# Fitting an antibody to ribosomal protein bL21

How does an antibody grip a surface made of charged side chains, exposed backbone and only small nonpolar patches? Water already suits such a surface, so each polar group the antibody covers needs a well-placed partner. That is the problem posed by this site on bL21, a protein of the bacterial large ribosomal subunit.

The target: MFAIIETGGKQYKVQEGDVIYIEKLDQTAGENVTFDRVLAVSKGDGLVTGAPVVSGATVSGKVEKQGRGQKIIVYKYKAKKNYRRKQGHRQPYTKVTIEKIQA

The starting antibody Fv: VH: QVQLVQSGAEVKKPGASVKVSCKASGYTFTDYYMHWVRQAPGQGLEWIGYIYPYNGYTYYNQKFKNRVTMTRDTSTSTAYMELSRLRSEDTAVYYCAREADPDELPTTIILIWGQGTTLTVSS VL: DIQMTQSPSSLSASVGDRVTITCKASQSVSTEYMNFLNWYQQKPGKAPKLLIYAASNLQSGVPSRFSGSGSGTDFTLTISPVQAEDFATYYCQQEVGPPYTFGAGTKLELK

Structure prediction before any mutation:
């Protein structure tokens, strides 16, 4: 059984026990999260799709940690001086273990 | 300077329990995840689990989940790992290891290791 | 669990050689945020030492003769030129999901 959830403007295909990396949430390690935007749920012999969400479906998880990814270089153009300036950026994320898909 | 100092070598019989300590210094103990990793003689490294000392949250390798307990004492900046129902295959060096500073490196990087604690389980 | 397969299990080299060690994951250890793949060096009786993080980044104080590359499931550690102090065992580790598994190690020996 799997579900498609939407959070932080992105979609994730999840199964119970999966570890996913999603756009940052505010919860700390050990706190529970509930994803109530479930776009689809697959049960053995069928896929239930929402319009846009599957009514009454939820996916629960537990936050493992807040983190930041690998540094990337973001170029900023300064038109007045006509050259590029490098700026480091590390995208914040939340690491979540999926615990239960409730359909 | 960041330092992790572990308790001394242990000799145990099968069926006993062991509790290994890991004293942290040189940093804010509650800010960093602490991992435990073991290495049997002549073997590779095996991850056991972690604890987040801020609130005591733990995550265990399923292999050990019924036999391992990780705790911490924030007043002494000390992490503990207890392994119960010991078997001969639990003979190994046990390491505590701290994650990297999230402001300098990605937060999932195990960077700083204790010196190791040798456990021998024999009848 | 994600299995990490290192090869070779051991190899011999002379000082000055170029050495390549590979690590293959049973499923991807990369996300949009980073490659969750580290390399460690371990000498007998000592704790492991981080060499490479996020597949390709040198840890502070690690000589530039070490380099890492790869993404997804296939990763490589390269040592060129090998120095006397580089004879040790090398481990890859994934940190994308628990259990945070290590490869079985590659022992680099003096020829």
């Amino acid at each position: 059984m799997f579900a498609i959830i939407e959070t932080g403007g992105k979609q994730y295909k999840v199964q119970e026990g999966d570890v996913i990396y999603i756009e940052k949430l505010d919860q700390t390690a050990g706190e529970n999260v509930t994803f109530d935007r479930v776009l689809a749920v697959s049960k053995g012999d069928g896929l239930v799709t929402g319009a846009p969400v599957v009514s009454g479906a939820t996916v629960s998880g537990k936050v493992e940690k807040q983190g930041r990814g690998q540094k990337i270089i973001v170029y900023k153009y300064k038109a007045k001086k006509n050259y590029r300036r490098k700026q480091g950026h590390r995208q914040p994320y939340t690491k979540v273990t999926i615990e239960k898909i409730q359909a | 300077q960041v330092q992790l100092v572990q308790s001394g070598a242990e000799v145990k019989k099968p069926g006993a329990s062991v509790k290994v300590s890991c004293k942290a210094s040189g940093y804010t103990f509650t800010d960093y995840y602490m991992h435990w990793v073991r290495q049997a003689p002549g073997q590779g490294l095996e991850w056991i689990g972690y604890i987040y000392p801020y609130n005591g949250y733990t995550y265990y390798n399923q292999k050990f989940k019924n036999r391992v307990t990780m705790t911490r004492d924030t007043s002494t900046s000390t992490a503990y790992m207890e392994l119960s129902r010991l078997r001969s295959e639990d003979t190994a060096v046990y390491y505590c290891a701290r994650e990297a500073d999230p402001d300098e490196l990605p937060t999932t990087i195990i960077l700083i290791w204790g010196q190791g604690t040798t456990l021998t389980v024999s009848s | 669990d994600i299995q990490m397969t290192q090869s070779p299990s051991s190899l011999s080299a002379s000082v000055g050689d170029r050495v390549t060690i590979t690590c293959k994951a049973s499923q991807s250890v990369s996300t949009e945020y980073m490659n969750f793949l580290n390399w460690y060096q371990q000498k007998p009786g000592k704790a492991p030492k981080l060499l490479i993080y996020a597949a390709s980044n040198l840890q502070s104080g690690v000589p530039s003769r070490f380099s890492g590359s790869g993404s997804g499931t296939d990763f490589t550690l390269t040592i060129s030129p090998v120095q006397a102090e580089d004879f040790a065992t090398y481990y890859c580790q994934q940190e994308v999901g628990p259990p945070y598994t290590f490869g079985a190690g590659t022992k680099l020996e003096l020829k």

Residues are numbered sequentially along each chain, and antibody residues are labelled heavy or light. At the start, heavy CDR-H2 faces target A29 and E64, CDR-H3 runs alongside target K65 to Q70, and light CDR-L1 and CDR-L3 gather around target Y21.

Every structure and outcome here is a computer prediction, not a measurement. Each mutant is made from the current lead and compared with it.

## Heavy A100→P, heavy P102→Y and light Y33→G

The first mutant combines heavy A100→P, heavy P102→Y and light Y33→G, and the predicted effect is strongly negative. Heavy A100 has no lasting target contact, the backbone of heavy P102 hydrogen-bonds to target R90, and light Y33 rests against target Y21, Q91 and Y93. The mutant cannot be placed reliably on the target. Losing the ring and reshaping CDR-H3 could both contribute.

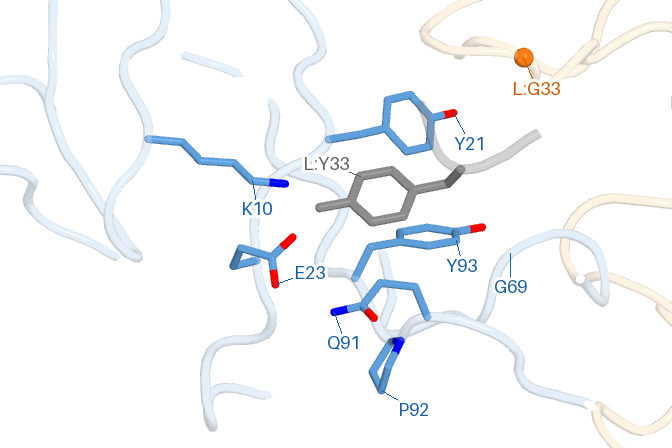
Light Y33→G laid onto the starting pose, with the old side chain in gray, the new residue in orange and target residues, including Y21, Q91 and Y93, in blue. The close-ups each come from a single predicted structure, whose polar contacts are dashed; the discussion ignores those that don't recur across predictions.

## Heavy T107→S, heavy T108→D and light Y100→P

Together, heavy T107→S, heavy T108→D and light Y100→P are expected to enhance affinity. In CDR-H3, S107 keeps threonine's contact with target G67 and adds hydrogen bonds to the backbone of target R68. Heavy D108 still lies against target K65 but now forms salt bridges with it and target K95, while light P100 gives up the tyrosine's hydrogen bond to that K95. Heavy D103 also pairs with target R68.

A carboxylate between lysines is a plausible source of the gain, though no edit is tested alone. All three carry forward.

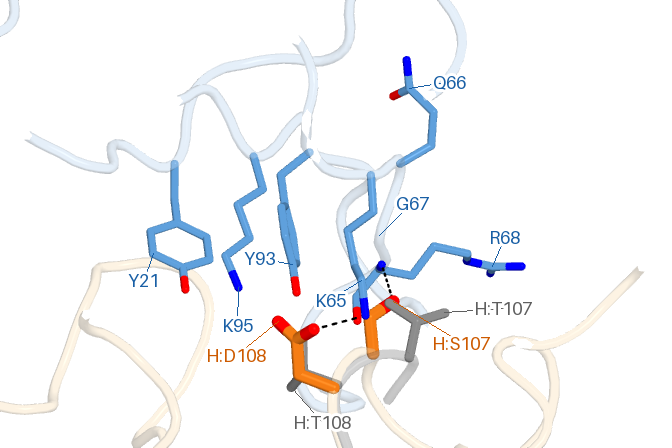
Heavy T107→S and T108→D beside target K65, G67, R68 and K95.

## Heavy S107→A

Heavy S107→A is predicted to leave binding about the same. Alanine only grazes target Q66 to R68, the hydrogen bonds to target R68 disappear, and heavy D108 loses its salt bridge to target K95. The serine hydroxyl seems dispensable, perhaps because water is nearly as good a partner for that backbone. The current lead keeps serine.

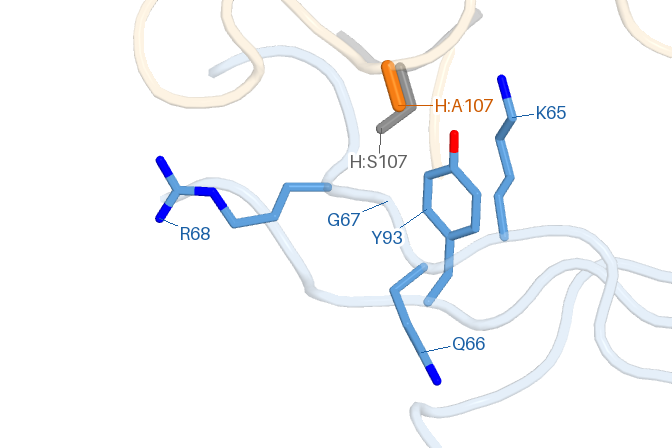
Heavy S107→A alongside target Q66, G67 and R68.

## Heavy Y57→R

In CDR-H2, heavy Y57→R is predicted to destabilize the complex severely. The tyrosine spreads across target A29, G30, K62 and E64 and hydrogen-bonds to that glutamate. Arginine could in principle pair with the acid, but no dependable arrangement emerges. It may be a poor substitute for a rigid ring, especially beside positively charged target K62.

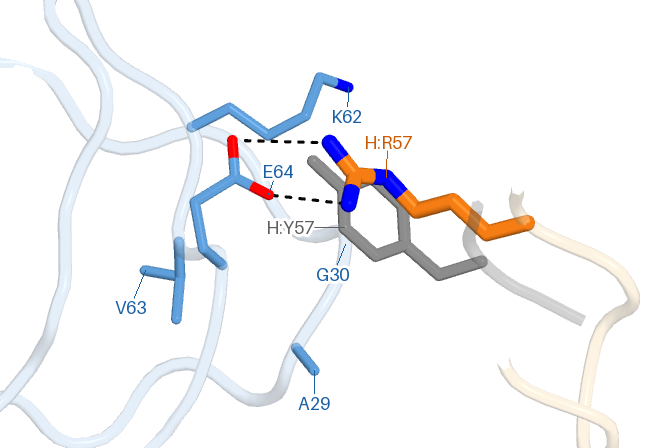
Heavy Y57→R with target A29, G30, K62 and E64.

## Heavy Y50→Q, heavy Y57→R and light Y33→E

The combination of heavy Y50→Q, heavy Y57→R and light Y33→E is computed to be highly unfavorable. It removes the heavy-chain hydroxyls that engage target E64 and puts an acid where light Y33 hydrogen-bonds to target E23. The new contacts are uncertain. Heavy Y57→R is very costly alone, so this mutant says little about the other edits.

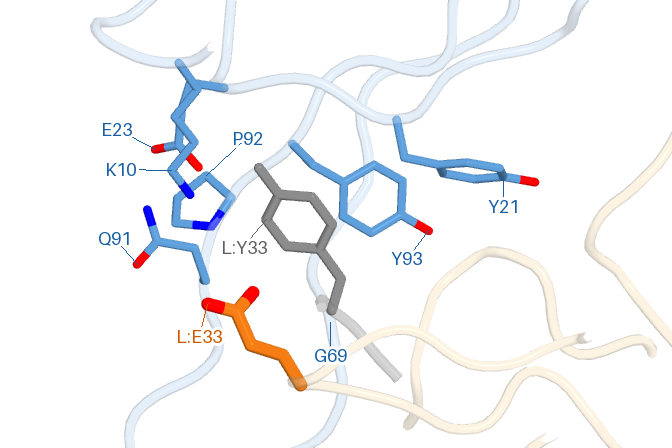
Light Y33→E superimposed on the current lead's pose, near target Y21, E23 and Y93.

## Light Y33→H

Light Y33→H, in CDR-L1, is expected to reduce affinity. Tyrosine nestles among target Y21, I22, Q91 and Y93, hydrogen-bonds to target E23, and pairs backbone to backbone with target Q70. Histidine still meets target Y21 and Y93 and bonds to the former's backbone, but loses the rest. The smaller ring appears to do only part of the job.

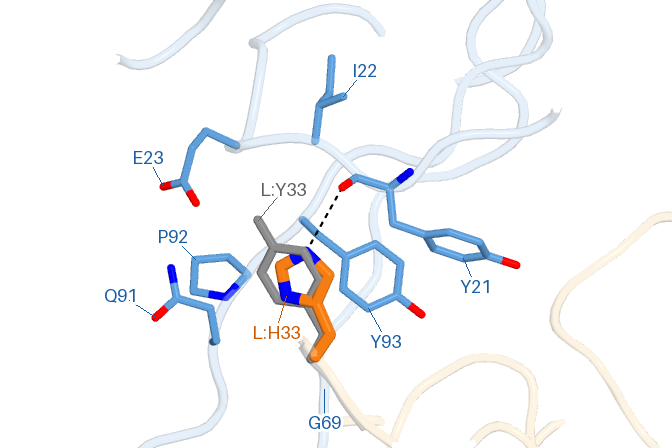
Light Y33→H among target Y21, I22, E23, Q91 and Y93.

## Light Y33→G

On its own, light Y33→G is predicted to diminish binding sharply. Glycine offers no ring to target Y21 and Y93 and no hydroxyl to target E23, and the mutant finds no convincing fit. It may also loosen the loop. This edit could be enough to explain the first mutant's result, although that does not clear the accompanying heavy-chain edits.

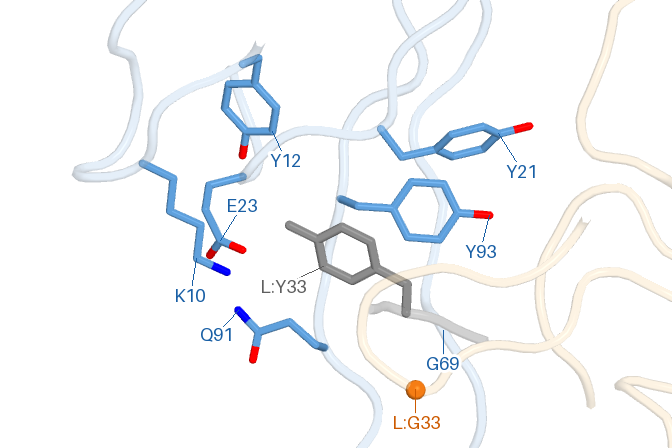
Light Y33→G laid onto the current lead's pose, facing target Y21, E23, Q91 and Y93.

## Light E32→T

The predicted effect of light E32→T is neutral. Glutamate forms a salt bridge with target K10 but also sits near the like charge of target E23. Threonine merely brushes the lysine, so lost attraction and relieved repulsion may cancel. Heavy D103 also lets go of target R68 and R90, with no evident net cost. Glutamate stays.

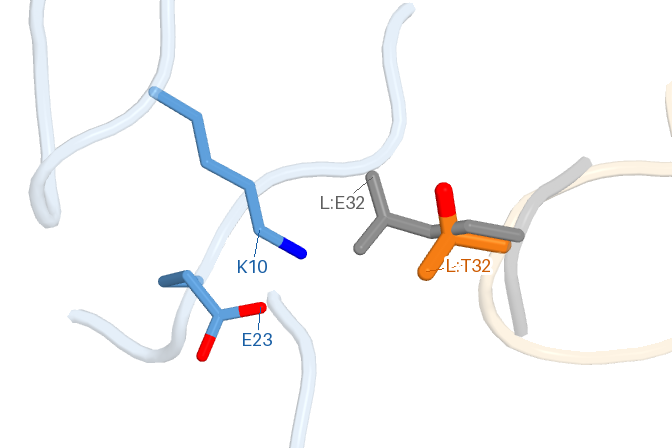
Light E32→T next to target K10 and E23.

## Heavy P102→W

Heavy P102→W is expected to reduce affinity greatly. This CDR-H3 proline reaches target R90 through a backbone hydrogen bond, which tryptophan could also make, so that contact alone does not explain the loss. The mutant's placement is unresolved. Proline may set the shape of the loop, or the bulky indole may have no room.

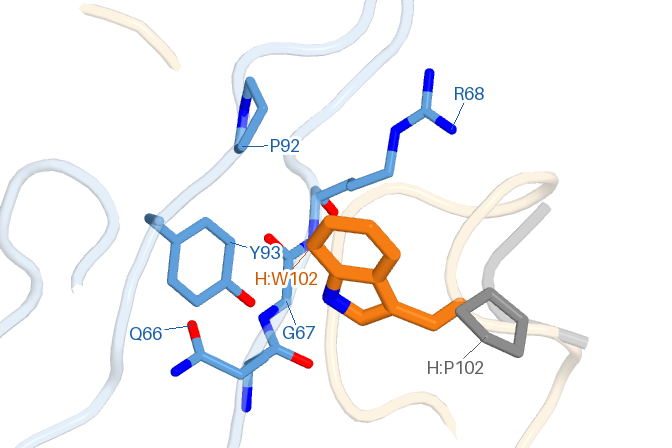
Heavy P102→W overlaid on the current lead's pose, near target Q66, G67 and R68.

## Light A54→L

In CDR-L2, light A54→L is computed to be unfavorable. Both alanine and leucine touch target Q70. The contacts change instead in CDR-H3, where heavy P102, D103 and L105 lose backbone hydrogen bonds to target R90 and heavy E104 takes over. The larger side chain may nudge that loop while adding no partner of its own, though the link is indirect.

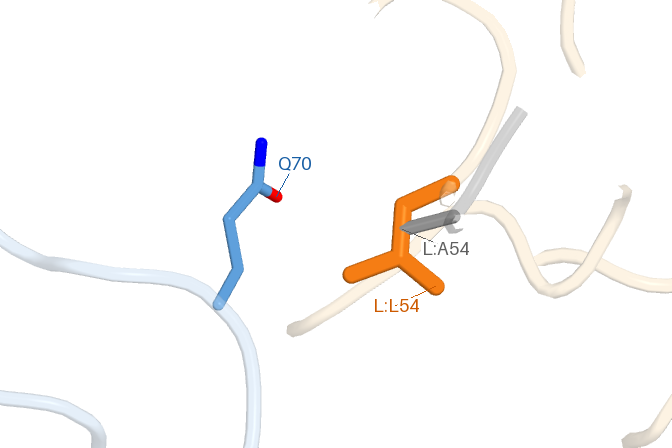
Light A54→L beside target Q70.

## Light Y33→R

Light Y33→R is predicted to diminish binding. The ring's contacts around target Y21 and Y93 vanish, and arginine lies near the positive charge of target K10 without pairing with target E23. Light T31 also leaves target Y21, and the CDR-H3 bonds to target R90 shift. Alongside histidine and glycine, this suggests that the spot suits a large ring with a polar tip.

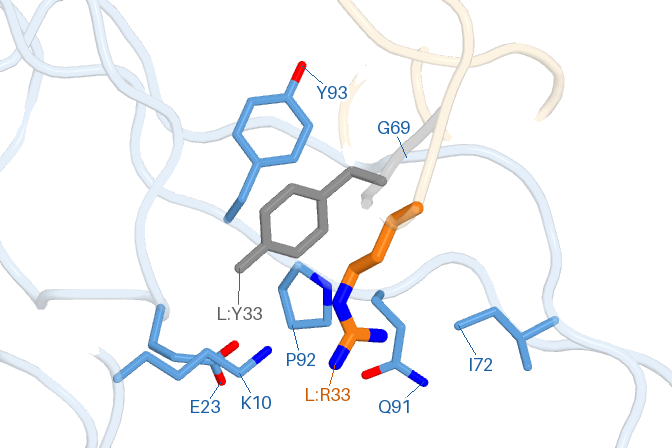
Light Y33→R with target K10, E23, Q91 and Y93.

## Heavy Y50→N, Y52→F and Y57→Q

For heavy Y50→N, Y52→F and Y57→Q together, the predicted effect is strongly negative. In the current lead, heavy Y50 and Y57 hydrogen-bond to target E64 while heavy Y52 leans on target A29. The mutant yields no trustworthy bound structure. Phenylalanine preserves a ring, making the shorter amides the likelier culprits, but their effects cannot be separated here.

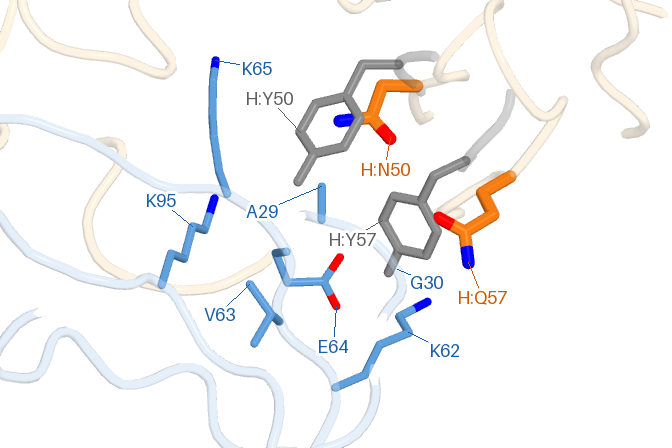
Heavy Y57→Q and Y50→N near target A29, K62, E64 and K65.

## Heavy Y50→V

The single edit heavy Y50→V is predicted to destabilize the complex greatly. The hydrogen bond to target E64 is lost, and valine makes no persistent contact in its place. Heavy Y57 also stops resting against target K62 and E64, and light E95 loses its backbone bond to target Y21. Heavy Y50 probably both reaches the glutamate and supports its neighbors.

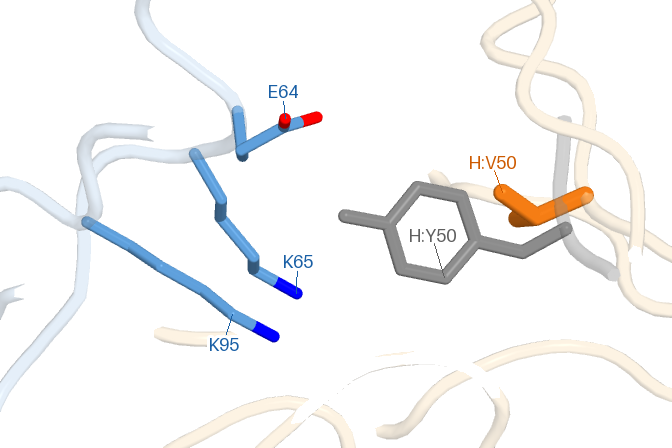
Heavy Y50→V opposite target E64, K65 and K95.

## Heavy Y57→T

Heavy Y57→T is computed to be very unfavorable, leaving the antibody's position on the target in doubt. Threonine has a hydroxyl, but is probably too short to cover target A29, G30 and K62 while reaching target E64. Since long, flexible arginine also fares badly, the tyrosine's broad, flat shape seems to matter.

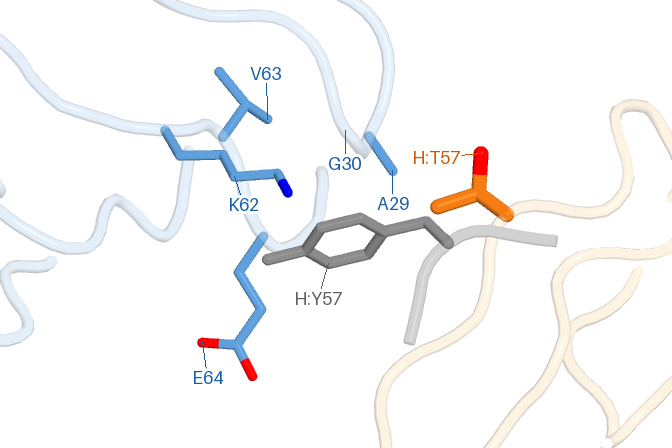
Heavy Y57→T by target A29, G30, K62 and E64.

## Heavy P106→L, light F36→L and light A54→G

A mutant carrying heavy P106→L, light F36→L and light A54→G is expected to reduce affinity steeply. Before the edits, heavy P106 sits against target G69 and Q70, light F36 against target Y21 and Y93, and light A54 against target Q70. Afterward, no contacts can be assigned reliably. Looser loops and a missing aromatic ring are both possible causes.

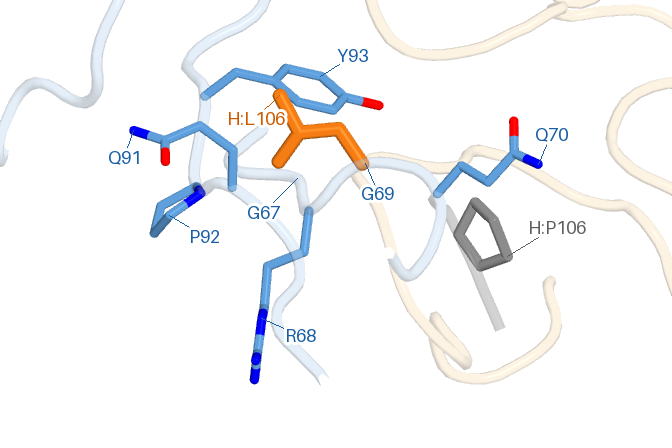
Heavy P106→L placed on the current lead's pose, near target G69, Q70 and Y93.

## Light P98→L

In CDR-L3, light P98→L is predicted to boost binding. Proline touches only target V19, whereas leucine keeps that contact and extends to target E64 and K95. Charged residues have nonpolar stems, and leucine plausibly covers these along with the valine. The edit joins the current lead.

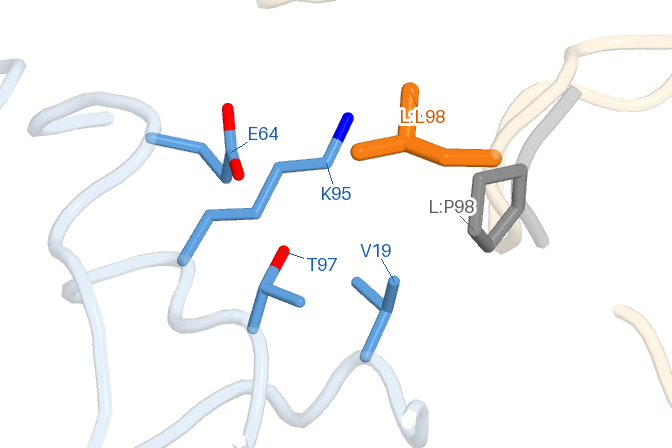
Light P98→L with target V19, E64, K95 and T97.

## Light E95→G

Light E95→G, in the same loop, is predicted to stabilize the complex. Either residue hydrogen-bonds to target Y21 through its backbone. Elsewhere, heavy S107 settles against target G67, while heavy L105 loses its bond to target R90 and light Y33 its bond to the backbone of target E23. These shifts do not clearly explain the gain; glycine may ease the loop's geometry or remove a poorly satisfied charge. The edit is kept.

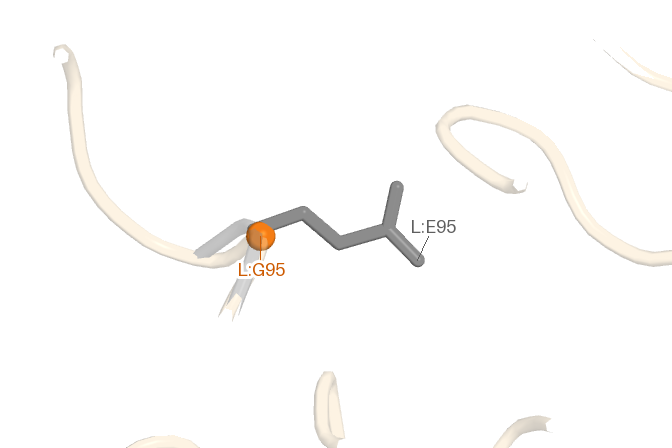
Light E95→G, with no target residue close enough to be drawn.

## Heavy Y50→H, heavy Y57→Q and light T31→V

Combining heavy Y50→H, heavy Y57→Q and light T31→V has a strongly negative predicted effect. Heavy H50 makes no stable target contact and heavy Q57 retains only target G30, so neither bonds to target E64. Light V31 meets target Y21 as threonine does. New backbone bonds from heavy L105 to target R90 and light N35 to target Q70 apparently cannot compensate. The contacts point toward the heavy-chain edits without isolating either.

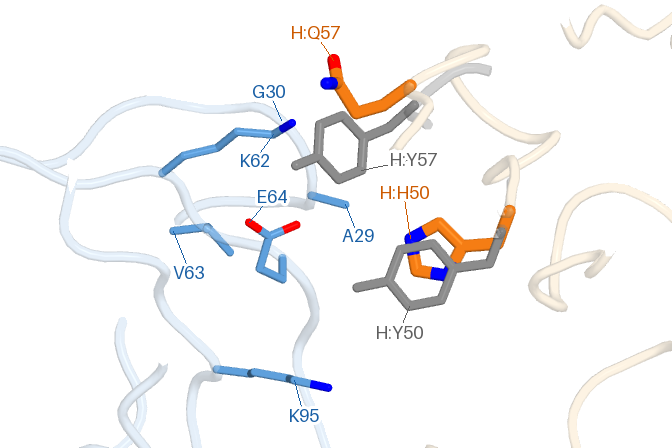
Heavy Y57→Q and Y50→H near target G30, K62 and E64.

## What bL21 wants from a binder

The best design overall carries heavy T107→S and T108→D with light E95→G, P98→L and Y100→P. It is predicted to bind far better than the start, and its interface is modelled with confidence.

Its sequence: VH: QVQLVQSGAEVKKPGASVKVSCKASGYTFTDYYMHWVRQAPGQGLEWIGYIYPYNGYTYYNQKFKNRVTMTRDTSTSTAYMELSRLRSEDTAVYYCAREADPDELPSDIILIWGQGTTLTVSS VL: DIQMTQSPSSLSASVGDRVTITCKASQSVSTEYMNFLNWYQQKPGKAPKLLIYAASNLQSGVPSRFSGSGSGTDFTLTISPVQAEDFATYYCQQGVGLPPTFGAGTKLELK

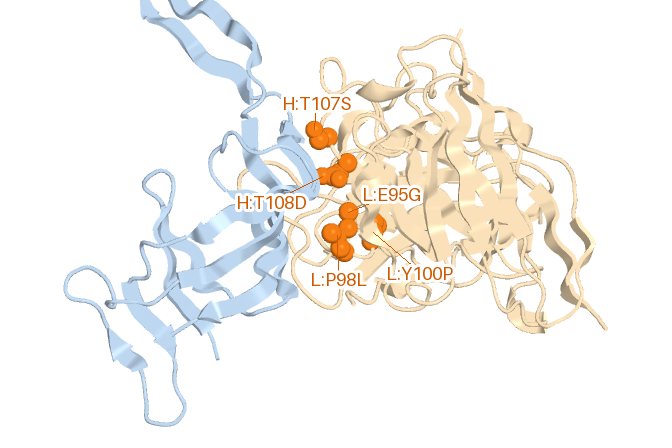
The whole final complex, with the target in pale blue, the antibody in pale orange and side chains that differ from the start as orange spheres.

The predictions favor an interface carried by tyrosines that combine a broad ring with a hydroxyl for a target acid. Heavy Y50 and Y57 converge on target E64, while light Y33 lies against target Y21, Q91 and Y93 and bonds to target E23. Every replacement tried at these positions is computed to be unfavorable.

Around them, the favored design meets target K65, R68 and K95 with acids at heavy 99, 103 and 108, although the support for heavy D108 comes from a combined edit. The predictions also favor leucine at light 98 beside target V19 and glycine at light 95. Serine or alanine serves at heavy 107, and glutamate or threonine at light 32.

What they disfavor is trading those key tyrosines for smaller or charged side chains, even with an opposite charge nearby, and adding bulk in place of the compact proline at heavy 102 or alanine at light 54.